The target is a bacterial proteophosphoglycan.

Target sequence: MIFVSKEGKWYHEGAEIIHRAIFLWMIQSLEKTEEDLFIVHLNNQKCYLEVEDTPLVVQQVDLIREGPGEQSHIRLTLNDESREILDPETLRISSENVIYCTVKNGRFPARFLRPAYYQIAENITEDETGGFVLLLNNKKYPVPSK

Starting minibinder sequence: QPNYLSAFLRFFSGESGISRREFYEAFDEAFEEYRRRRRRRGEDPDPDDYSGLDEEFFDLLLPRLRRVRRRQ

Predicted complex (target, then binder):
């Protein structure tokens, strides 16, 4: 069994998987079963993951502003070295102020690591009810509790 | 089909008697040869795409691991 920490670090029998090629091989093979269990599917065989929080994490956030008249986008950098555009409607915040979203076309939850949290928080504000909203493209997207 | 995943995890954990450093070196050598073979076939593998390693890759990896173990 492979353990995935809330910081997005992967371990086998207590040893962190730090070798880049092996780590990328495993994390790029991530799948979710119909029972909402996480696995890696390696060469037609599967290994279950023990996931502390989320199987993927957001390491970095960038605000991408196109030209005049174009929509701005929030780009995520994940720990599998991929990049994608945030779906703002998937944002959630926990009682401990941890921000989450879903990634990979809604297939996986992702925890924001601290640097990514501070980056996206620049665009998050409280409304008059004490709830949080993301301000993007002159719209307010609610950030509900997780 | 050989149980490549079980064999891989046994080598990775050190149960096979080779060091993790030796394992990583064997992995990298096999991976580089695997990419060279794909390029010779006219494929253009993305250097950052590590998914989908198949039986050809493991056929390159396991003999390398066995050779390292025999030197010990």
């Amino acid at each position: 069994m492979i353990f995935v920490s809330k910081e997005g670090k992967w371990y086998h029998e207590g040893a962190e998987i730090i070798h880049r090629a092996i780590f990328l091989w495993m994390i790029q093979s991530l799948e979710k079963t119909e029972e909402d269990l996480f696995i890696v599917h390696l060469n037609n065989q599967k290994c279950y993951l023990e996931v502390e929080d989320t199987p993927l994490v957001v390491q970095q956030v960038d605000l991408i502003r196109e030209g005049p008249g174009e929509q701005s986008h929030i780009r995520l950098t994940l720990n599998d070295e991929s990049r994608e555009i945030l779906d703002p409607e998937t944002l959630r915040i926990s009682s401990e102020n941890v921000i989450y979203c879903t990634v990979k076309n809604g297939r996986f939850p992702a925890r924001f690591l601290r640097p990514a949290y501070y980056q996206i928080a620049e665009n998050i504000t409280e409304d008059e009810t004490g709830g949080f909203v993301l301000l993007l493209n002159n719209k307010k997207y609610p950030v509900p509790s997780k | 089909q050989p149980n490549y995943l079980s064999a891989f995890l046994r080598f990775f954990s050190g149960e096979s008697g080779i060091s993790r450093r030796e394992f990583y070196e064997a992995f990298d050598e096999a991976f580089e040869e695997y990419r060279r073979r794909r390029r010779r076939r006219g494929e253009d593998p993305d250097p950052d795409d590590y998914s989908g390693l198949d039986e050809e890759f493991f056929d390159l990896l396991l003999p390398r691991l066995r050779r390292v173990r025999r030197r010990q």

Nothing here is measured; every structure and every effect on binding is a computed prediction.

## Variant 1: positions 53 and 58

The starting binder, our baseline, receives L to M at position 53 and F to H at position 58. Both original residues rest against target W25, and F58 also meets target N43. What happens to predicted binding is that it goes down. No reliable bound structure emerges, but W25 plausibly prefers its original hydrophobic neighbours to a more flexible, more polar pair.

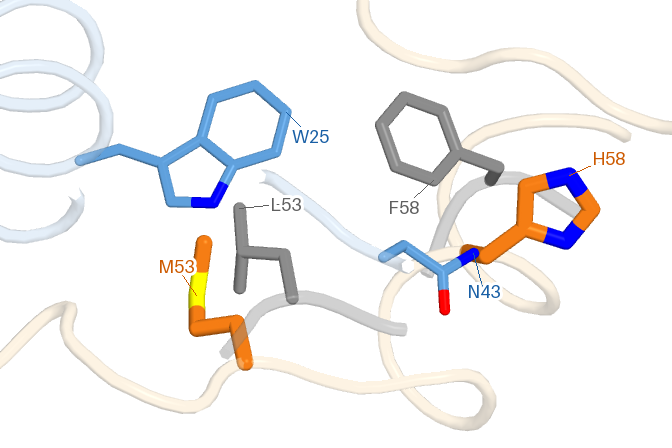
L to M at position 53 and F to H at position 58 beside target W25 and N43, with old side chains gray, new ones orange and target residues blue. Only one of the repeated predictions is pictured each time, with dashes for its possible hydrogen bonds; only those that persist from model to model count as bonds in the text.

## Variant 2: positions 28 and 49

The edits are D to L at position 28 and D to H at position 49. Binder D28 hydrogen-bonds to target H19, while D49 only grazes target Q28. Were the binder to take on both, the expected result would be a large loss of binding. Its placement becomes uncertain. Leucine cannot hydrogen-bond to H19, a possible cause, though either edit could contribute.

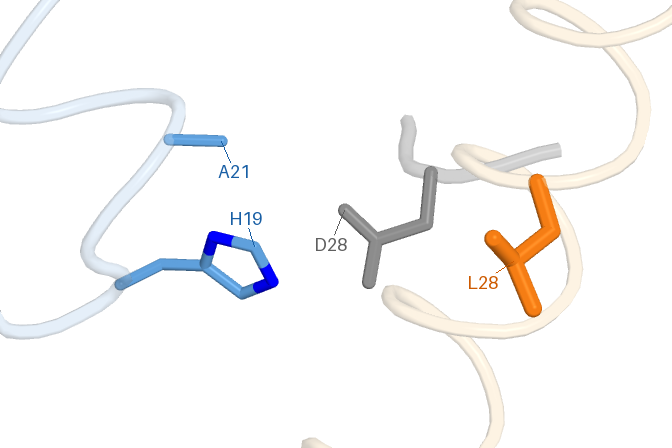
D to L at position 28, near target H19 and A21.

## Variant 3: positions 53 and 55

L to A at position 53 shortens a loop residue lying against target W25, and E to M at position 55 replaces one skimming target N43. Once these are introduced, the design becomes a weaker binder in prediction. New contacts are unresolved, but alanine may be too small to cover W25.

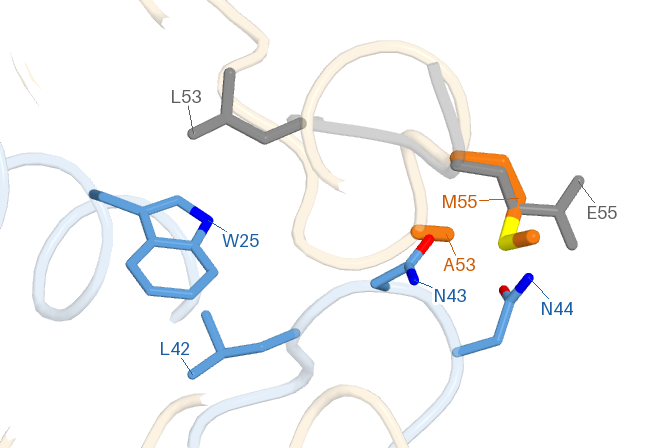
L to A at position 53 and E to M at position 55, overlaid on the baseline pose near target W25 and N43.

## Variant 4: positions 12 and 24

Here F to L at position 12 accompanies Y to D at position 24. Binder F12 touches target H12 and I17, and binder Y24 touches target H19 and I22. Following these edits, modelled binding is reduced. There is no dependable pose to inspect; removing two aromatic rings probably costs packing against the target's isoleucines.

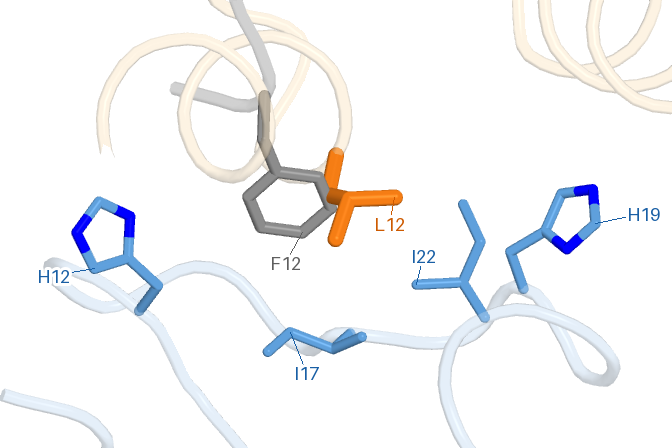
F to L at position 12, with target H12, I17, H19 and I22.

## Variant 5: position 50

Consider Y to R at position 50. This loop tyrosine hydrogen-bonds to target R20, lies against target A21, L24 and W25, and bonds to target Q28 through its backbone. Relative to the baseline, predicted affinity is lowered. The new geometry is uncertain, but arginine likely fits the hydrophobic patch poorly and may repel R20.

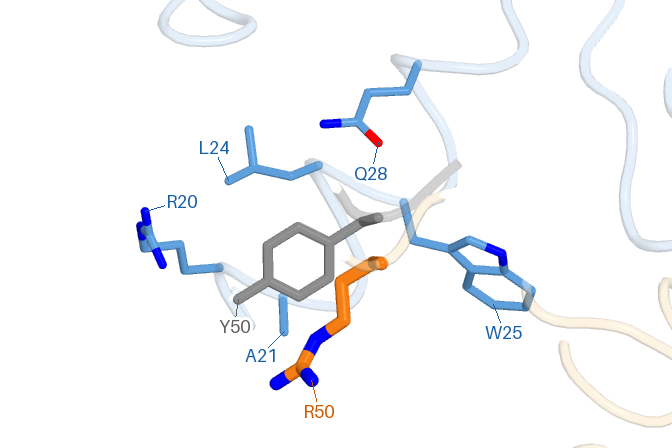
Y to R at position 50, among target R20, A21, L24, W25 and Q28.

## Variant 6: position 51

S to H at position 51 alters a loop residue that touches target Q28 and hydrogen-bonds to it through the binder backbone. The edit keeps computed affinity about at baseline and is not retained. Histidine preserves that bond and adds one to the backbone of Q28, while binder Y50 loses its bond to target R20. Gain and loss may cancel.

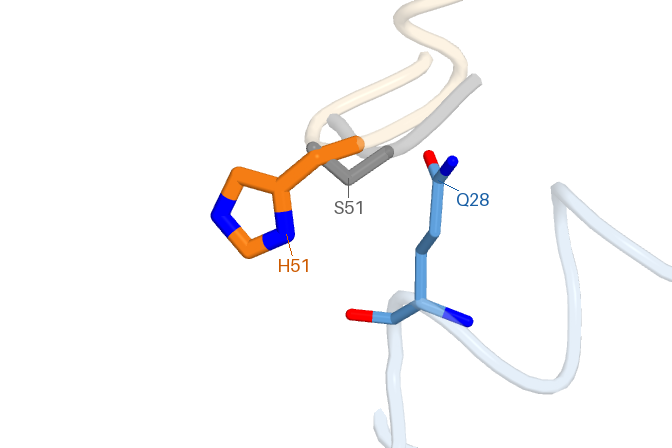
S to H at position 51, beside target Q28.

## Variant 7: positions 6 and 54

S to V at position 6 and D to R at position 54 replace residues that merely brush target Q45 and N43, respectively. With this pair, predicted binding goes down. No trustworthy complex results, and such faint original contacts do not explain the loss.

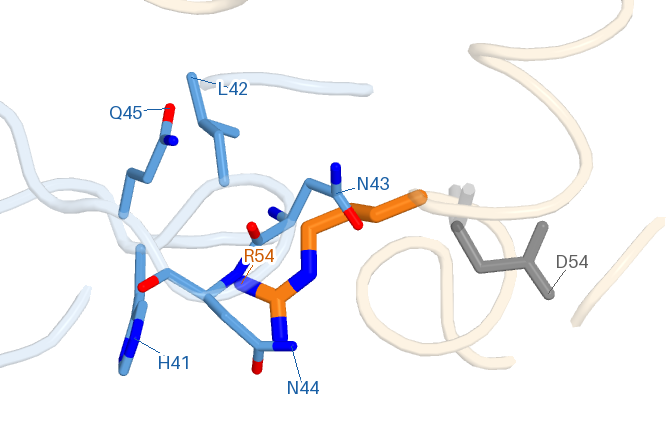
D to R at position 54, overlaid on the baseline pose near target N43 and Q45.

## Variant 8: position 12

F to Y at position 12 adds a hydroxyl to the first-helix ring that rests on target H12 and I17. Were the binder to adopt it, the predicted result would be improved binding, so this becomes the baseline. Tyrosine contacts target I17 and I22 and hydrogen-bonds to the backbone of target E16. It probably helps by adding a polar anchor while preserving aromatic packing.

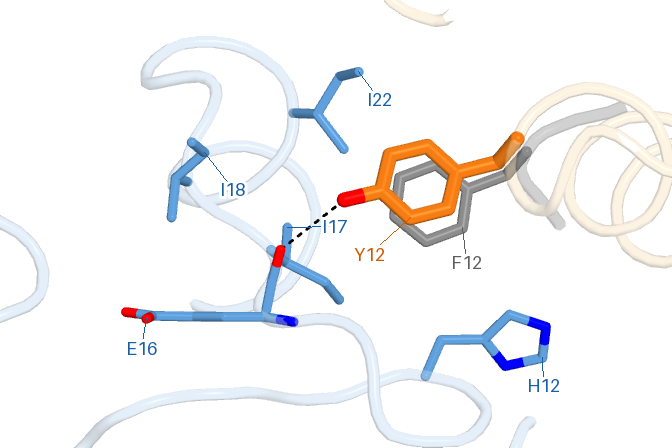
F to Y at position 12, with target H12, E16, I17 and I22.

## Variant 9: positions 13 and 53

S to G at position 13 comes with L to A at position 53. Binder S13 lightly touches target H12 and E13, and binder L53 leans on target W25. Once both edits are introduced, the design is expected to bind much more weakly. Its pose is unresolved. Glycine may loosen the first helix, compounding any packing lost at W25.

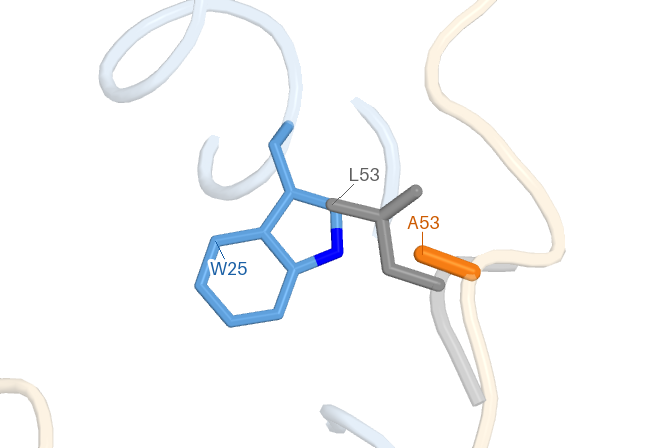
L to A at position 53, beside target W25.

## Variant 10: positions 3 and 12

The edits are N to S at position 3 and Y to K at position 12. Binder N3 touches and hydrogen-bonds to target Q45; Y12 engages target E16, I17 and I22. Following the edits, computed binding is sharply reduced. New contacts cannot be assigned, but lysine probably cannot replace the ring's packing, and serine may fall short of Q45.

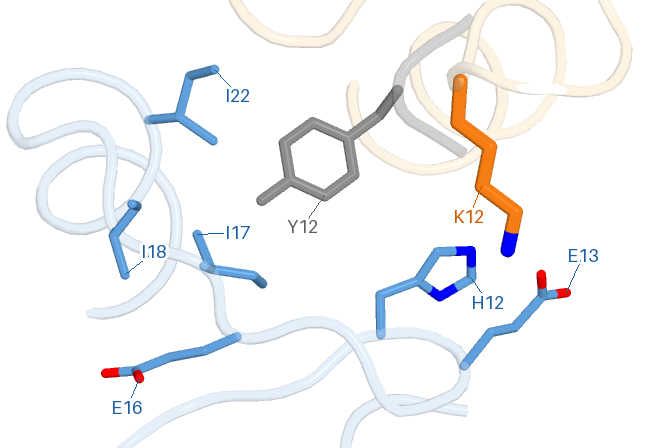
Y to K at position 12, overlaid on the baseline pose near target E16, I17 and I22.

## Variant 11: positions 3 and 68

Consider N to D at position 3 with V to L at position 68. Binder N3 touches and hydrogen-bonds to target Q45, whereas V68, in the third helix, has no lasting target contact. Predicted affinity is raised, and both edits join the baseline.

D3 keeps the hydrogen bond without the packing, and L68 gains no steady contact. Binder F8 loses contact with target M26, Y50 with target W25, and S51 loses its backbone bond to target Q28. These contacts neither explain the gain nor identify the responsible edit.

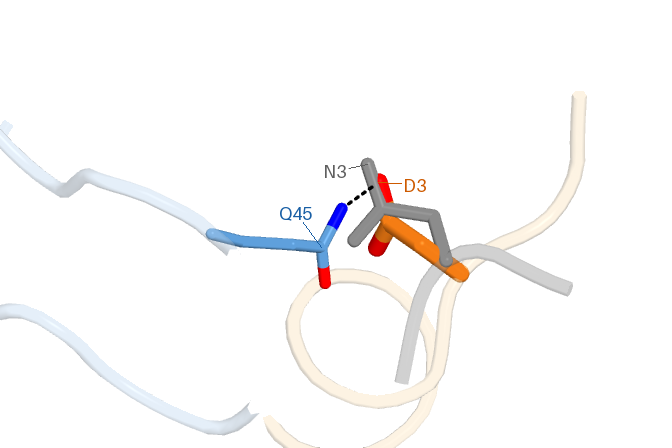
N to D at position 3, beside target Q45.

## Variant 12: positions 27 and 49

F to T at position 27 removes a second-helix ring seated against target A21, I22 and W25. D to E at position 49 lengthens a residue that scarcely reaches target Q28. Against the baseline, the pair greatly lowers modelled affinity. No clear docking arrangement remains; small, polar threonine may leave the hydrophobic patch uncovered, though its effect is not isolated.

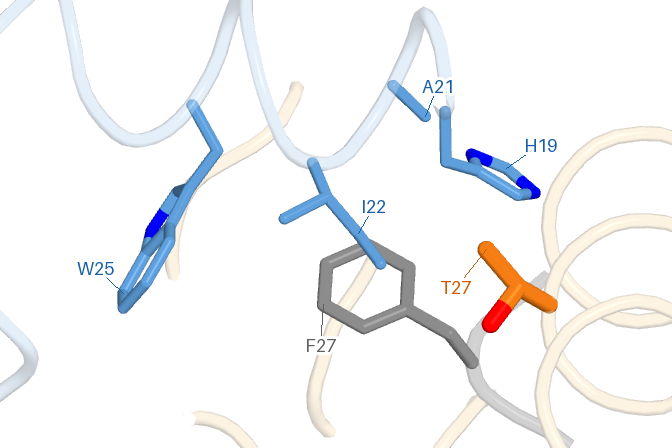
F to T at position 27, near target A21, I22 and W25.

## Variant 13: positions 24 and 51

Y to F at position 24 is paired with S to R at position 51. Binder Y24 sits against target H19 and I22, and S51 against target Q28. What happens to predicted binding is that it goes up, and both edits are carried forward.

F24 keeps its partners and adds target I18, while R51 still touches Q28. Binder Y12 gains packing with target A15 and E16 and a hydrogen bond to the backbone of I18. Meanwhile, binder F27 loses target A21 and W25, and E55 loses a backbone bond to target N43. A closer fit around I18 may outweigh those losses, but neither edit can be credited alone.

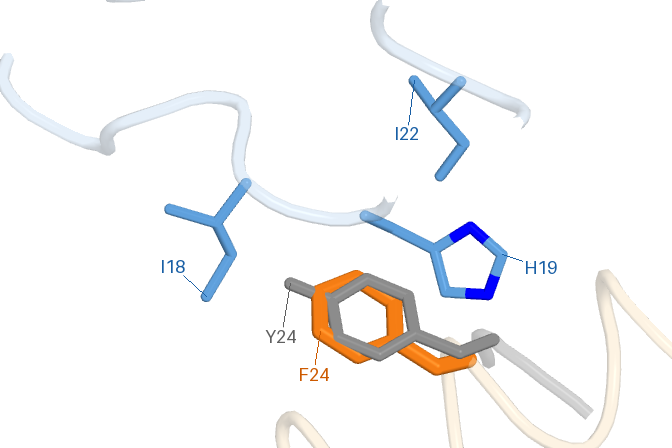
Y to F at position 24, with target I18, H19 and I22.

## Variant 14: position 58

F to M at position 58 replaces the third-helix ring touching target W25 and N43. Were the binder to take this on, a large loss of binding would be expected. Methionine makes no steady target contact. Among other shifts, binder F24 loses target I18, and binder E15 approaches the like-charged target E13. The flat ring seems to provide support that a flexible hydrophobic chain cannot.

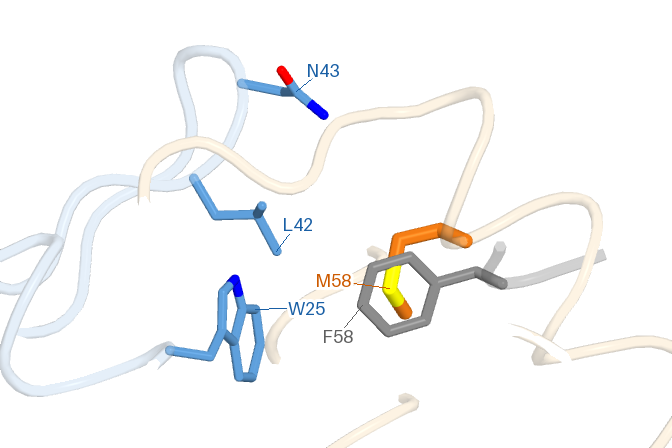
F to M at position 58, near target W25, L42 and N43.

## Variant 15: positions 55 and 58

E to P at position 55 now accompanies F to M at position 58. Binder E55 grazes target N43, while F58 meets both N43 and target W25. With both introduced, the design becomes a far weaker binder in prediction. P55 still only grazes N43, M58 again disengages, and binder L5 loses target L42. The missing ring could suffice to explain this.

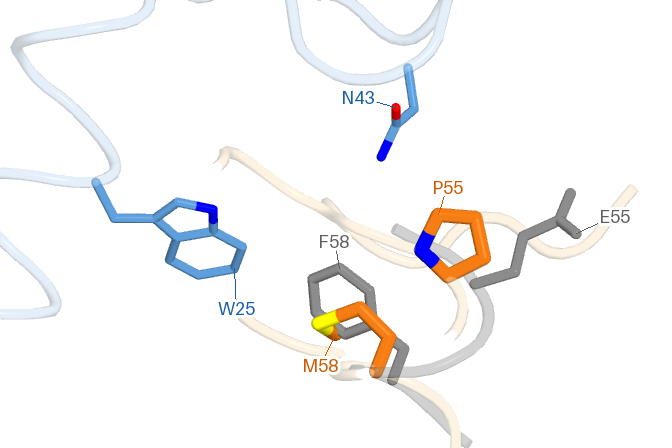
E to P at position 55 and F to M at position 58, beside target W25 and N43.

## Variant 16: positions 22 and 55

The edits are E to Q at position 22, which lacks steady target contact, and E to P at position 55, at the fringe of target N43. Following them, predicted binding is greatly reduced. Contacts at both positions are unchanged. Binder D48 gains a salt bridge to target R20, but D3 loses its bond to target Q45, and Y50 its packing against target Q28. Proline may distort the third helix, although the other edit could also matter.

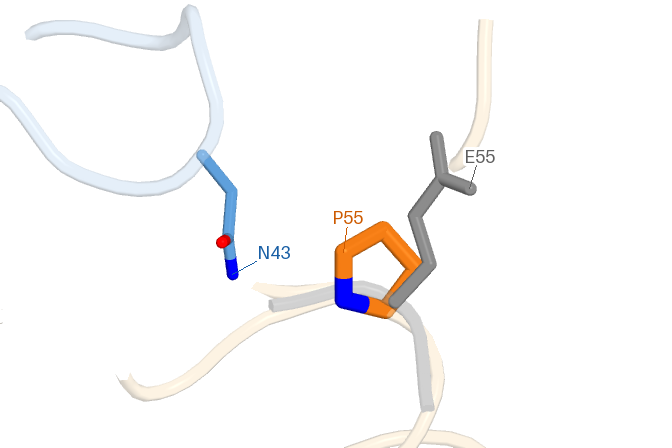
E to P at position 55, beside target N43.

## Variant 17: positions 31 and 54

Consider F to W at position 31 with D to T at position 54. Binder F31 has no persistent target contact, and D54 just brushes target N43. Computed affinity falls far below baseline. Neither replacement adds contact, and among several rearrangements binder Y50 loses its bond to target R20, and F24 loses target I18. Bulky tryptophan might disturb the binder's own packing, but the pair leaves the cause open.

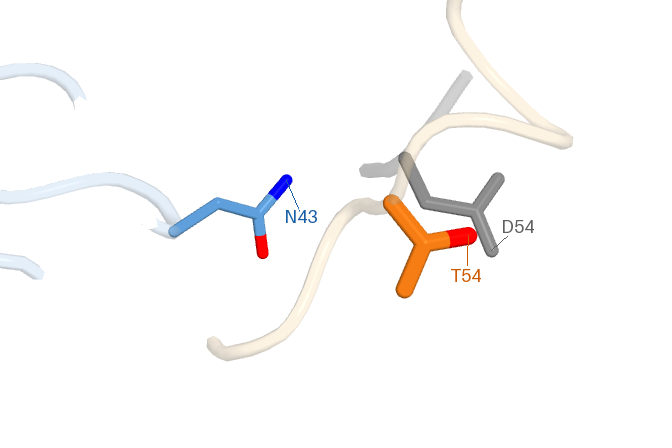
D to T at position 54, beside target N43.

## Variant 18: position 54

D to T at position 54, the loop residue skirting target N43, now appears alone. Against the baseline, it lowers predicted affinity, less severely than the preceding pair, suggesting that tryptophan added harm there. Threonine remains marginal to the interface, while binder D3 loses its bond to target Q45 and binder P2 and Y4 form backbone bonds there. These contacts offer no clear cause; aspartate may help shape the binder's loop.

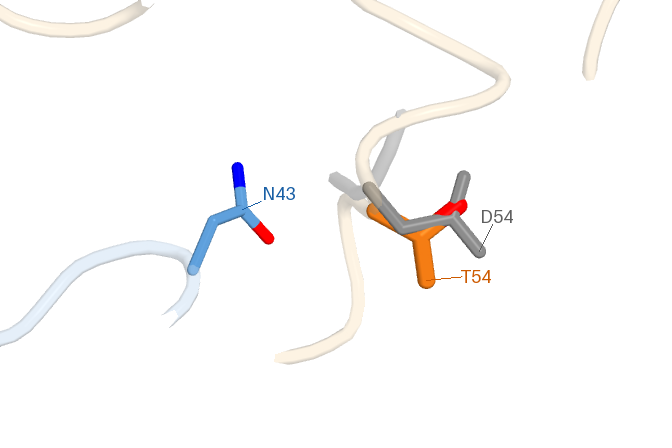
D to T at position 54, near target N43.

## Variant 19: positions 5 and 27

L to M at position 5 comes with F to I at position 27. Binder L5 nestles against target L42 and Q45, with a backbone bond to the latter, and F27 touches target I22. Predicted binding goes down steeply. No credible pose is available, but since both replacements are hydrophobic, shape likely matters at one or both sites.

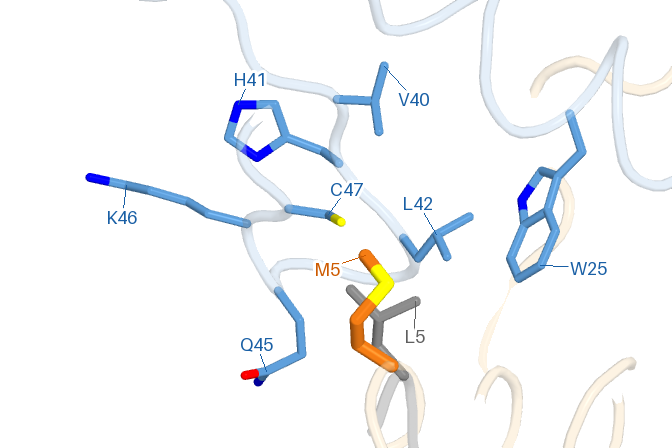
L to M at position 5, near target W25, L42, Q45 and K46.

## What this target wants

The best design is variant 13, predicted to bind far better than the start. It carries N to D at position 3, F to Y at position 12, Y to F at position 24, S to R at position 51 and V to L at position 68.

Final sequence: QPDYLSAFLRFYSGESGISRREFFEAFDEAFEEYRRRRRRRGEDPDPDDYRGLDEEFFDLLLPRLRRLRRRQ

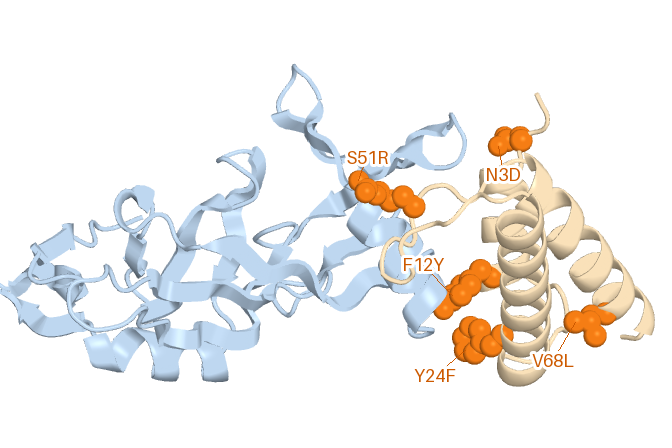
The final complex, with the target pale blue, the binder pale orange and side chains differing from the start as orange spheres.

The predictions favor hydrophobic, largely aromatic cover for target I22 and W25, supplied in the confidently modelled final interface by binder F8, Y12, F24, F27, Y50, L53 and F58. Single edits give the clearest guidance: tyrosine at 12 to combine packing with bonds to the target backbone, tyrosine at 50 beside target R20, and phenylalanine at 58.

Paired edits more tentatively support leucine at 5 and 53, phenylalanine at 24 and 27, and aspartate at 3 and 28 to hydrogen-bond with target Q45 and H19. Position 51 appears tolerant of different polar side chains.

The predictions disfavor trading interface rings for small, flexible or charged residues, and replacing binder D54 despite its slight contact. Glycine at 13 and proline at 55, both in helices, also look risky, though neither is tested alone.